# Mutations in a nanobody designed against a winged helix-turn-helix regulator

The target was a winged helix-turn-helix transcriptional regulator from Candidatus Thermoplasmatota.

Target sequence: MRISARSKVGRILKAIQDNYPISVSELSKLLGMGERELKSILNELEKRGIIGLDVLPDKAYPRILVPLSFYEASEEQRRFVKRRKRKKVRELPGYL

Starting nanobody, numbered sequentially along the chain: QVQLQESGGGLVQPGGSLTLSCAASGYTDSIYYMGWFRQAPGKENEGVAAIFVKNGKATYADSVKGRFTISRDNAKDTVYLRMNSLKPEDTAIYYCASVGSSYGSPRFEEYWGQGTQVTVSS

This is the structural model for those sequences.
């Protein structure tokens, strides 16, 4: 999965990757994000199979389930650069 | 691919002590954490203690804090639950569990032992 390191979701996933094992409550404090908002995002990521939530005797701990690749450019900058470079890709063999 | 074998259960008097062990075998290089869960008759399965492989962080249910200690011997792939000051309420089947991934798979895999009985009675 490729994701901007500047996006909200990108910051969440980066923090999980760098600090595991980290509880949801600790992650909330680290990111300065309300627990309700964070849990909502984490539930969506779990639904997509991007993370798992391990419910341990004390707290819940998010874990990355997929390979992640972070990029620093914004989505708009990335789309601009990619569009200029890709004009010929539609003719590649193997696309039906 | 991971097999778990519990041992150390038995009958003890209130206030007594017991140590459970759980030996992991198979491909154990991708375990994220191991833990102990228990089930008393007519009750739901509940987490007792867990230990993370990466940094040795331990977590405990409130009901066992200060009485139980989880530890792991990385050289033997064995997890221990030292239970002190045992109460009748601790009577249950105790299960060892591990969570990790198979080689080449990002999905978690959950493995459970067969359980060992702990009975606290006078």
């Amino acid at each position: 999965m490729r994701i901007s390191a500047r996006s909200k979701v990108g910051r969440i996933l980066k923090a999980i990757q760098d600090n595991y094992p980290i509880s949801v409550s600790e992650l909330s404090k680290l990111l300065g994000m309300g627990e309700r908002e964070l849990k909502s995002i984490l539930n969506e990521l779990e639904k997509r199979g991007i993370i798992g939530l391990d419910v341990l005797p004390d707290k819940a701990y998010p874990r990355i389930l997929v390979p992640l690749s972070f990029y620093e450019a914004s989505e708009e900058q990335r789309r601009f650069v990619k569009r200029r470079k890709r004009k010929k890709v539609r003719e590649l063999p193997g696309y039906l | 691919q991971v097999q778990l074998q519990e041992s150390g259960g038995g009958l003890v008097q209130p206030g007594g002590s017991l140590t459970l062990s759980c030996a992991a075998s198979g491909y154990t290089d991708s375990i994220y954490y191991m833990g102990w869960f228990r089930q008393a008759p007519g009750k739901e399965n509940e987490g007792v203690a867990a230990i993370f492989v990466k940094n040795g962080k331990a977590t405990y249910a409130d009901s066992v804090k200060g009485r139980f200690t989880i530890s792991r011997d990385n050289a033997k792939d064995t997890v221990y639950l030292r239970m002190n000051s045992l109460k009748p309420e601790d009577t249950a089947i105790y299960y060892c569990a591990s969570v990790g991934s198979s080689y080449g798979s990002p999905r978690f895999e959950e493995y459970w032992g067969q359980g060992t009985q702990v009975t606290v009675s006078s």

All structures, and all gains, losses and ties in binding, were computed rather than measured.

## Valine in place of Phe108

Relative to the starting nanobody, valine in place of Phe108 made a better predicted binder. In CDR3, the phenylalanine had only grazed the target's Arg63 and Leu65, and valine kept just the light contact with Arg63. The large ring apparently contributed little here. This design became the template, the basis for further mutations.

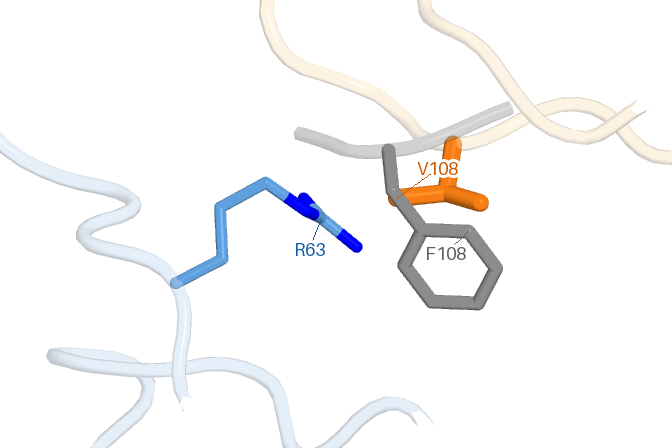
Valine (orange) in place of Phe108 (gray), with the target's Arg63 (blue). Dashes in these pictures mark polar contacts in a single prediction; the description keeps to bonds found in a majority of the models.

## Leucine in place of Phe52

The computed outcome of leucine in place of Phe52 was a large loss of binding. This CDR2 phenylalanine had rested against the target's Tyr20, Pro21, Leu56 and Tyr61, whereas the variant could not be placed reliably. Hydrophobicity alone seemed insufficient among these rings, and Phe52 stayed.

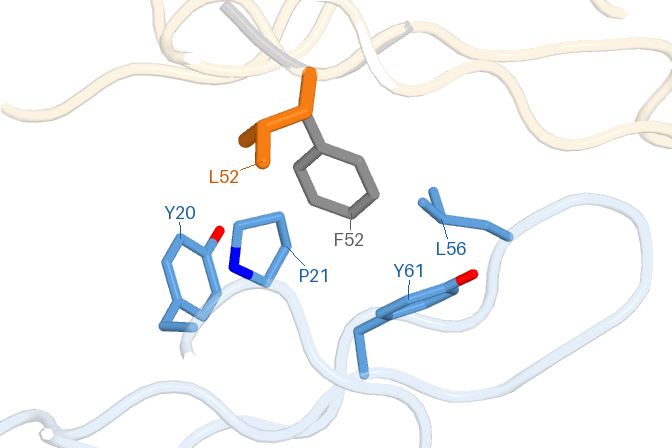
Leucine in place of Phe52, overlaid on the template's pose, with target Tyr20, Pro21, Leu56 and Tyr61.

## Tyrosine in place of Phe52

With tyrosine in place of Phe52, the nanobody was expected to bind far more weakly than the template. Although the ring was preserved, no dependable binding arrangement emerged. The target's cluster around Pro21 and Tyr61 may have lacked room or a partner for the added hydroxyl. The mutation was dropped.

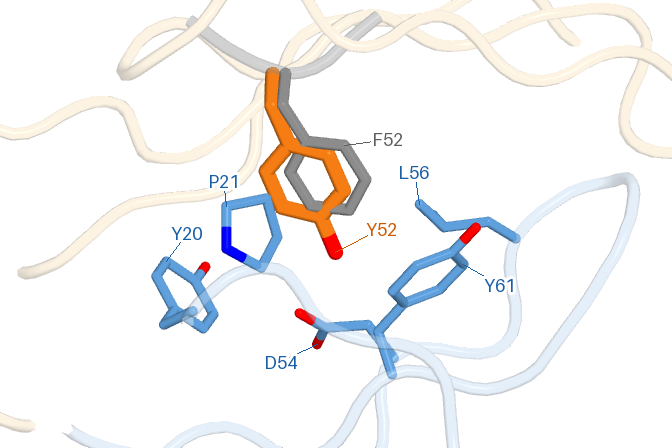
Tyrosine in place of Phe52, with target Tyr20, Pro21, Asp54, Leu56 and Tyr61.

## Alanine in place of Tyr33

Alanine in place of Tyr33 was predicted to come out far behind the template. The CDR1 tyrosine had lain against the target's Asp54 and Leu56, and without it the nanobody's position became uncertain. A methyl group presumably could not cover the same surface. Tyr33 was retained.

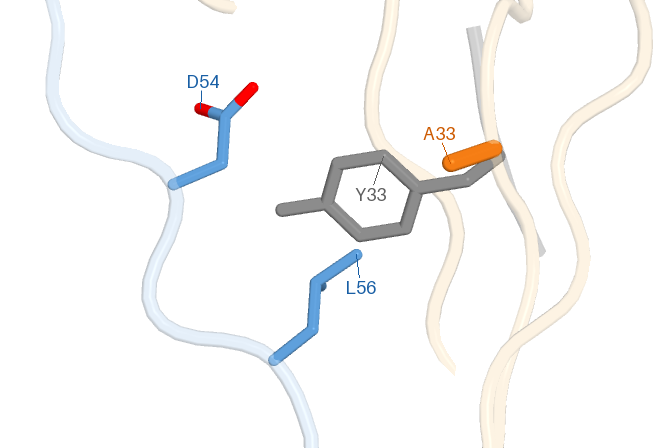
Alanine in place of Tyr33, with target Asp54 and Leu56.

## Valine in place of Phe52, methionine in place of Lys57

Valine in place of Phe52, with methionine in place of Lys57, made a much poorer predicted binder. In the template, Lys57 had formed a salt bridge with the target's Glu26 and leaned on its Tyr61. The variant lacked both this charge and the Phe52 ring, and gave no trustworthy complex. The effects could not be separated, and neither mutation was kept.

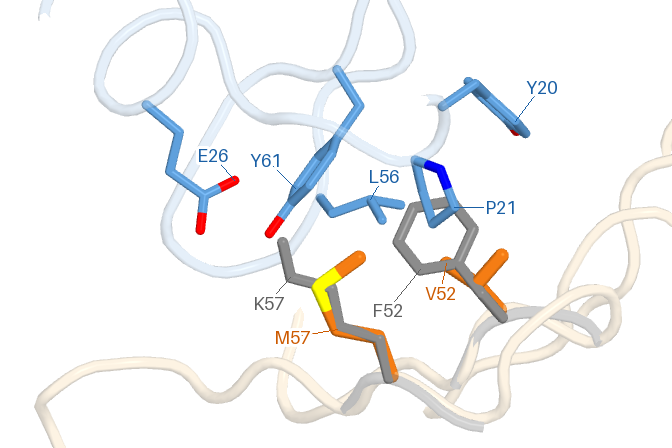
Valine and methionine in place of Phe52 and Lys57, overlaid on the template's pose, with target Tyr20, Pro21, Glu26, Leu56 and Tyr61.

## Methionine in place of Phe52

The modelled result of methionine in place of Phe52 was a steep loss of binding. No clear placement on the target was found. Methionine is nonpolar and adaptable, but its flexible chain probably could not reproduce a rigid, flat face against the target's tyrosines and proline. The template stood.

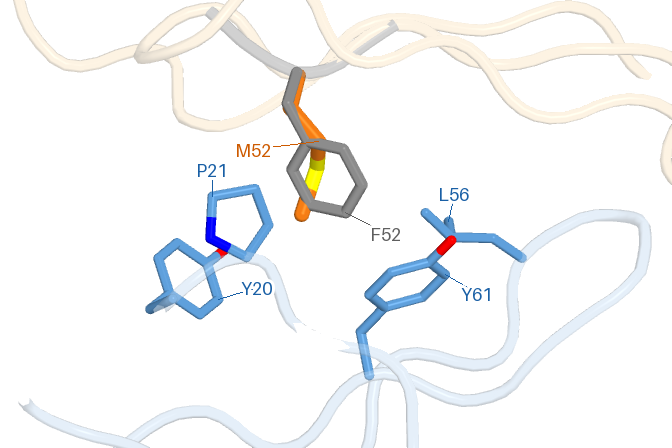
Methionine in place of Phe52, overlaid on the template's pose, with target Tyr20, Pro21, Leu56 and Tyr61.

## Leucine in place of Phe52, isoleucine in place of Val108

A design with leucine in place of Phe52 and isoleucine in place of Val108 was expected to bind much more weakly. Its bound geometry was unresolved, as with the leucine alone. Enlarging the side chain near the target's Arg63 evidently did not compensate for the missing ring, and both mutations were discarded.

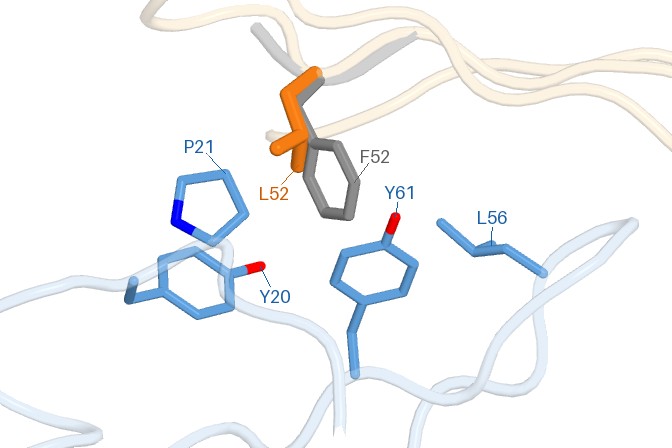
Leucine in place of Phe52 in the double mutant, overlaid on the template's pose, with target Tyr20, Pro21, Leu56 and Tyr61.

## Asparagine in place of Lys57

Asparagine in place of Lys57 was predicted to fall behind the template. The salt bridge to the target's Glu26 and the packing against its Tyr61 disappeared, and asparagine made no lasting contact. A short polar side chain may have suited this site poorly, though that did not establish a need for charge. Lysine remained.

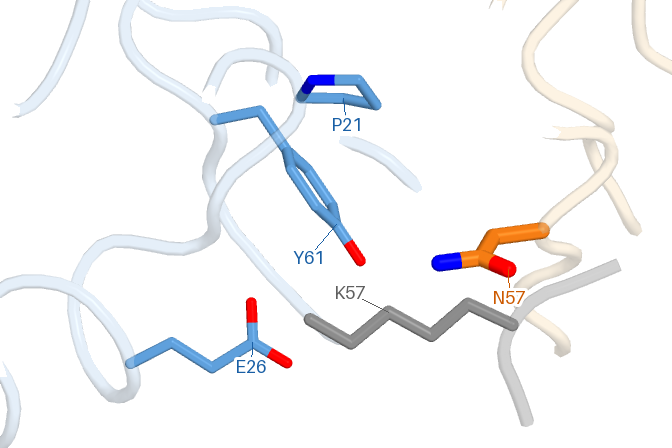
Asparagine in place of Lys57, with target Pro21, Glu26 and Tyr61.

## Proline in place of Phe52

Proline in place of Phe52 made the nanobody a far poorer binder in the prediction. No credible complex was obtained. Proline removed the aromatic face that had met the target's Tyr20, Pro21, Leu56 and Tyr61, and its constrained backbone may also have distorted CDR2. It was not adopted.

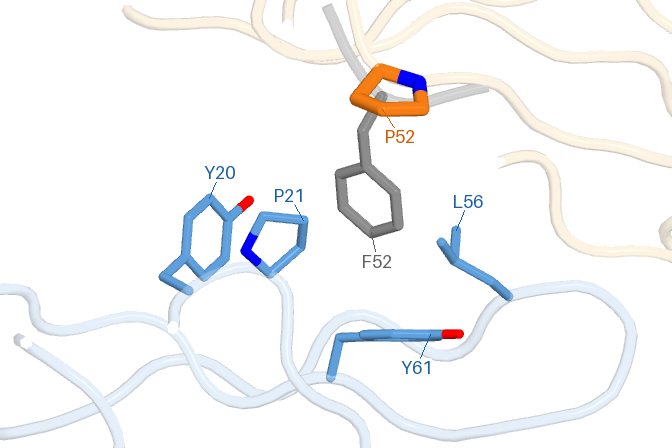
Proline in place of Phe52, overlaid on the template's pose, with target Tyr20, Pro21, Leu56 and Tyr61.

## Lysine in place of Ala50, histidine in place of Asn55

The predicted outcome of lysine in place of Ala50 and histidine in place of Asn55 was a large loss of binding. In CDR2, Ala50 had sat against the target's Leu56 and Asn55 against its Pro21; the variant had no well-defined position. Crowding a long, charged side chain against leucine was a plausible cause, but histidine could also have contributed. The template was unchanged.

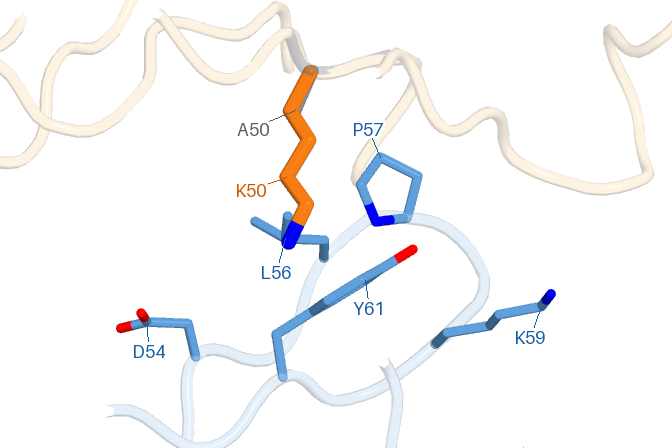
Lysine in place of Ala50, overlaid on the template's pose, with target Asp54, Leu56, Pro57, Lys59 and Tyr61.

## Alanine in place of Gly104, serine in place of Val108

With alanine in place of Gly104 and serine in place of Val108, the nanobody was expected to bind more tightly. Its residue 104 made no persistent contact before or after, whereas Ser108 hydrogen-bonded to the target's Arg63, which valine had merely brushed.

The nanobody also shifted. Its Tyr32 met target Tyr20, its Val99 met target Arg63, and its Lys57 exchanged packing against target Tyr61 for a hydrogen bond. A small polar partner for arginine offered a reasonable explanation, although alanine might have helped by stiffening CDR3. Both mutations entered the template.

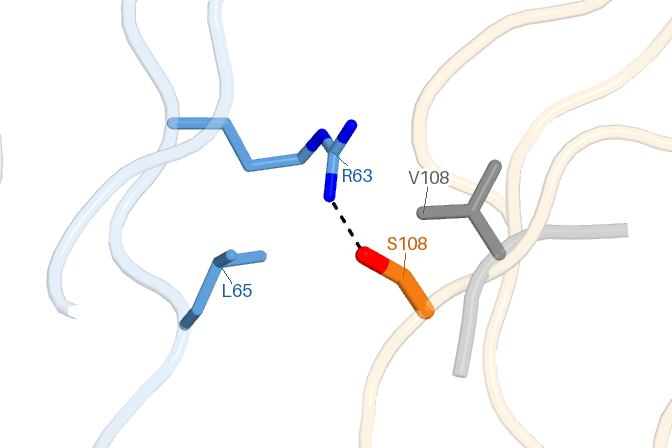
Serine in place of Val108, with target Arg63 and Leu65.

## Phenylalanine in place of Glu109

Phenylalanine in place of Glu109 was predicted to trail the new template. The CDR3 glutamate had made no stable contact, and the ring reached the target's Leu56. However, the nanobody moved, and its Val99 parted from target Arg63. The added packing perhaps cost more than it supplied, and Glu109 stayed.

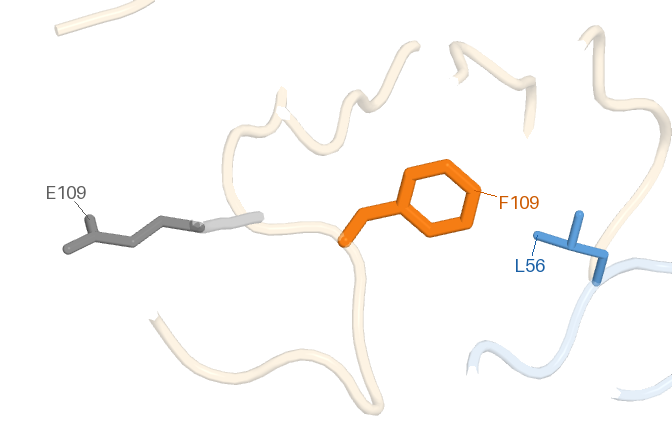
Phenylalanine in place of Glu109, with target Leu56 and the template overlaid on the new pose.

## Serine in place of Asn55, glycine in place of Arg107

Serine in place of Asn55, with glycine in place of Arg107, made a much poorer modelled binder. Serine gave up the packing against the target's Pro21, and the nanobody's neighboring Lys54 lost its hydrogen bond to the backbone of target Tyr20. In CDR3, arginine had skimmed the target's Gly49 and Leu65, while glycine skimmed its Ile64 and Leu65. The contacts pointed toward CDR2, but a loosened CDR3 could not be excluded. Neither mutation was kept.

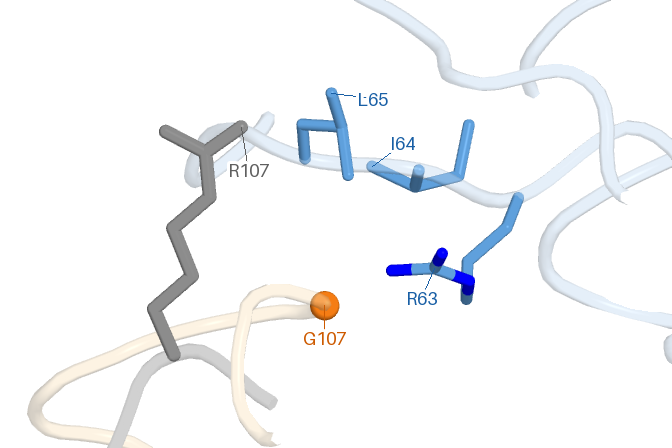
Glycine in place of Arg107, with target Arg63, Ile64 and Leu65 and the template overlaid on the new pose.

## Lysine in place of Glu110

The computed outcome of lysine in place of Glu110 was a gain in binding. Neither side chain at this CDR3 position held a contact with the target, so direct interactions did not explain it. Elsewhere, the nanobody's Tyr33 gained a hydrogen bond to target Asp54, and its Arg107 settled against target Leu65. The charge reversal may have acted through loop shape or longer-range electrostatics. This design became the template.

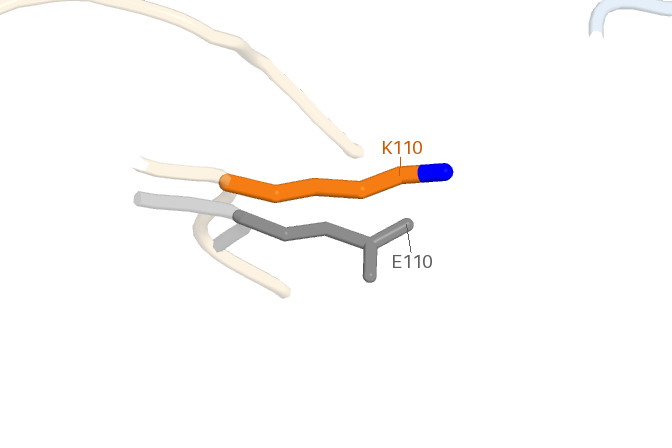
Lysine in place of Glu110, with no target residue near enough to be drawn.

## Tyrosine in place of Lys54

The design with tyrosine in place of Lys54 was expected to bind far more weakly. The CDR2 lysine had hydrogen-bonded to the backbone of the target's Tyr20, a residue the new ring scarcely reached. The nanobody's Tyr32 also left that tyrosine, its Lys57 turned from target Tyr61 to Pro21, and its Thr59 moved from target Asp58 to Leu56. The new contacts apparently did not repay those lost, and Lys54 was retained.

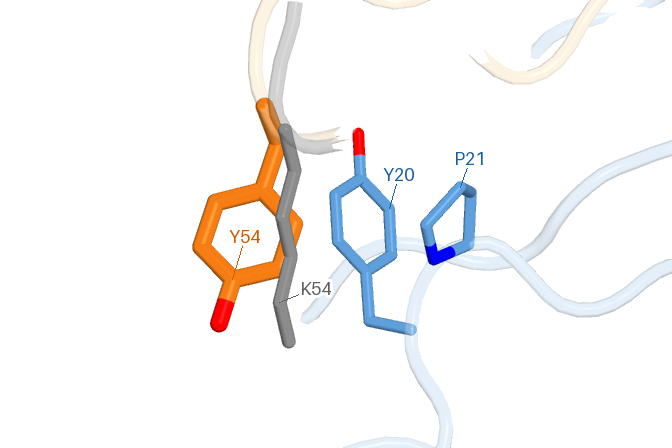
Tyrosine in place of Lys54, with target Tyr20 and Pro21.

## Leucine in place of Lys57

Leucine in place of Lys57 was predicted to come out about level with the template. It lost the salt bridge to the target's Glu26 and the hydrogen bond to its Tyr61, with no consistent contact in return. Those bonds therefore seemed dispensable. The contacts did not explain why asparagine had been less well tolerated, though the templates differed and leucine better resembles lysine's hydrocarbon stem. The template kept lysine.

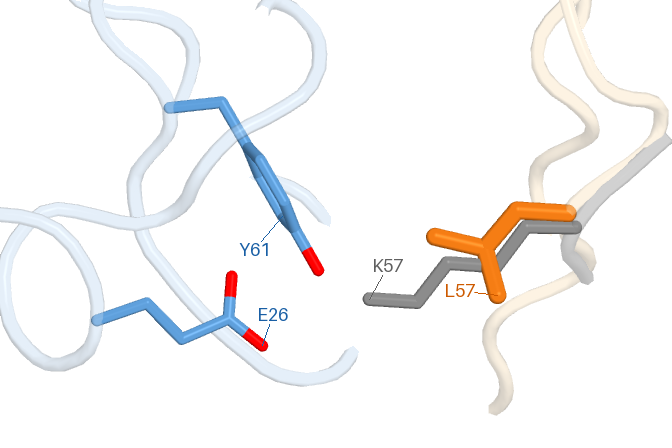
Leucine in place of Lys57, with target Glu26 and Tyr61.

## Tyrosine in place of Arg107

Relative to the template, tyrosine in place of Arg107 made a poorer predicted binder. Arginine had rested on the target's Leu65, while tyrosine spread across its Leu65, Val66 and Pro67. The broader packing left the decline unexplained, and the mutation was set aside.

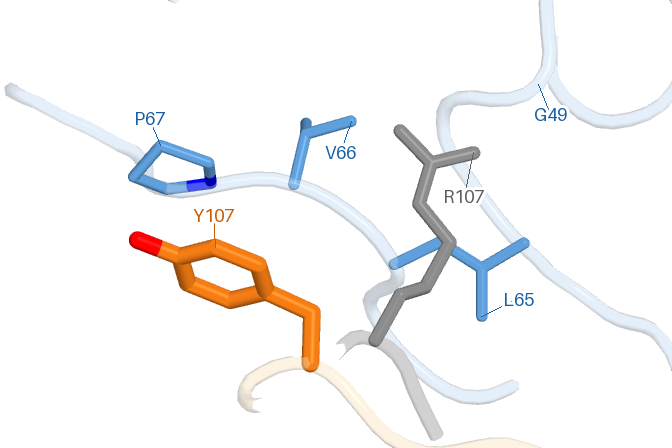
Tyrosine in place of Arg107, with target Gly49, Leu65, Val66 and Pro67.

## What the predictions favored

The best design carried alanine in place of Gly104, serine in place of Phe108 and lysine in place of Glu110. It was predicted to bind far better than the starting nanobody, and its interface was modelled with moderate confidence.

Final sequence: QVQLQESGGGLVQPGGSLTLSCAASGYTDSIYYMGWFRQAPGKENEGVAAIFVKNGKATYADSVKGRFTISRDNAKDTVYLRMNSLKPEDTAIYYCASVGSSYASPRSEKYWGQGTQVTVSS

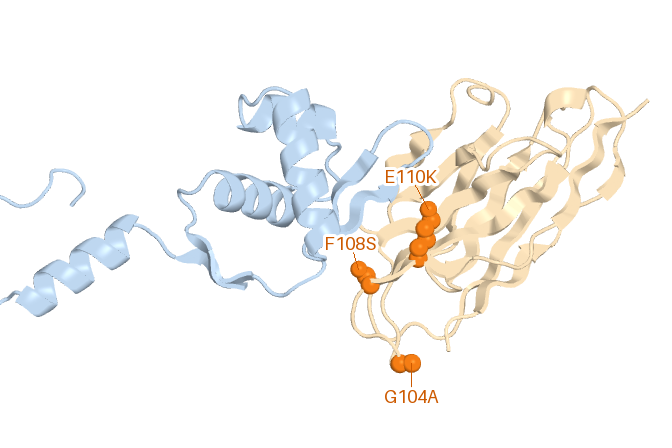
The final complex, with the target pale blue, the nanobody pale orange and its Ala104, Ser108 and Lys110 side chains as orange spheres.

The predictions favored an aromatic core on the binder: phenylalanine at 52 against the target's Tyr20, Pro21, Leu56 and Tyr61, and tyrosine at 33 against its Asp54 and Leu56. Beside this core, they favored the binder's Lys54, bonded to the backbone of target Tyr20. Its small Ala50 and polar Asn55 also seemed worth preserving, although each was changed only alongside another residue. Binder position 57 accepted lysine or leucine, while asparagine fared worse.

In CDR3, the predictions favored arginine at 107, lysine at 110 and a small residue at 108 near the target's Arg63, with serine accompanied by Ala104 doing best. They disfavored every replacement tried for the binder's Phe52, even tyrosine, as well as trimming Tyr33 to alanine. The aromatic rings tried at binder positions 54, 107 and 109 were also best avoided, even where they added packing.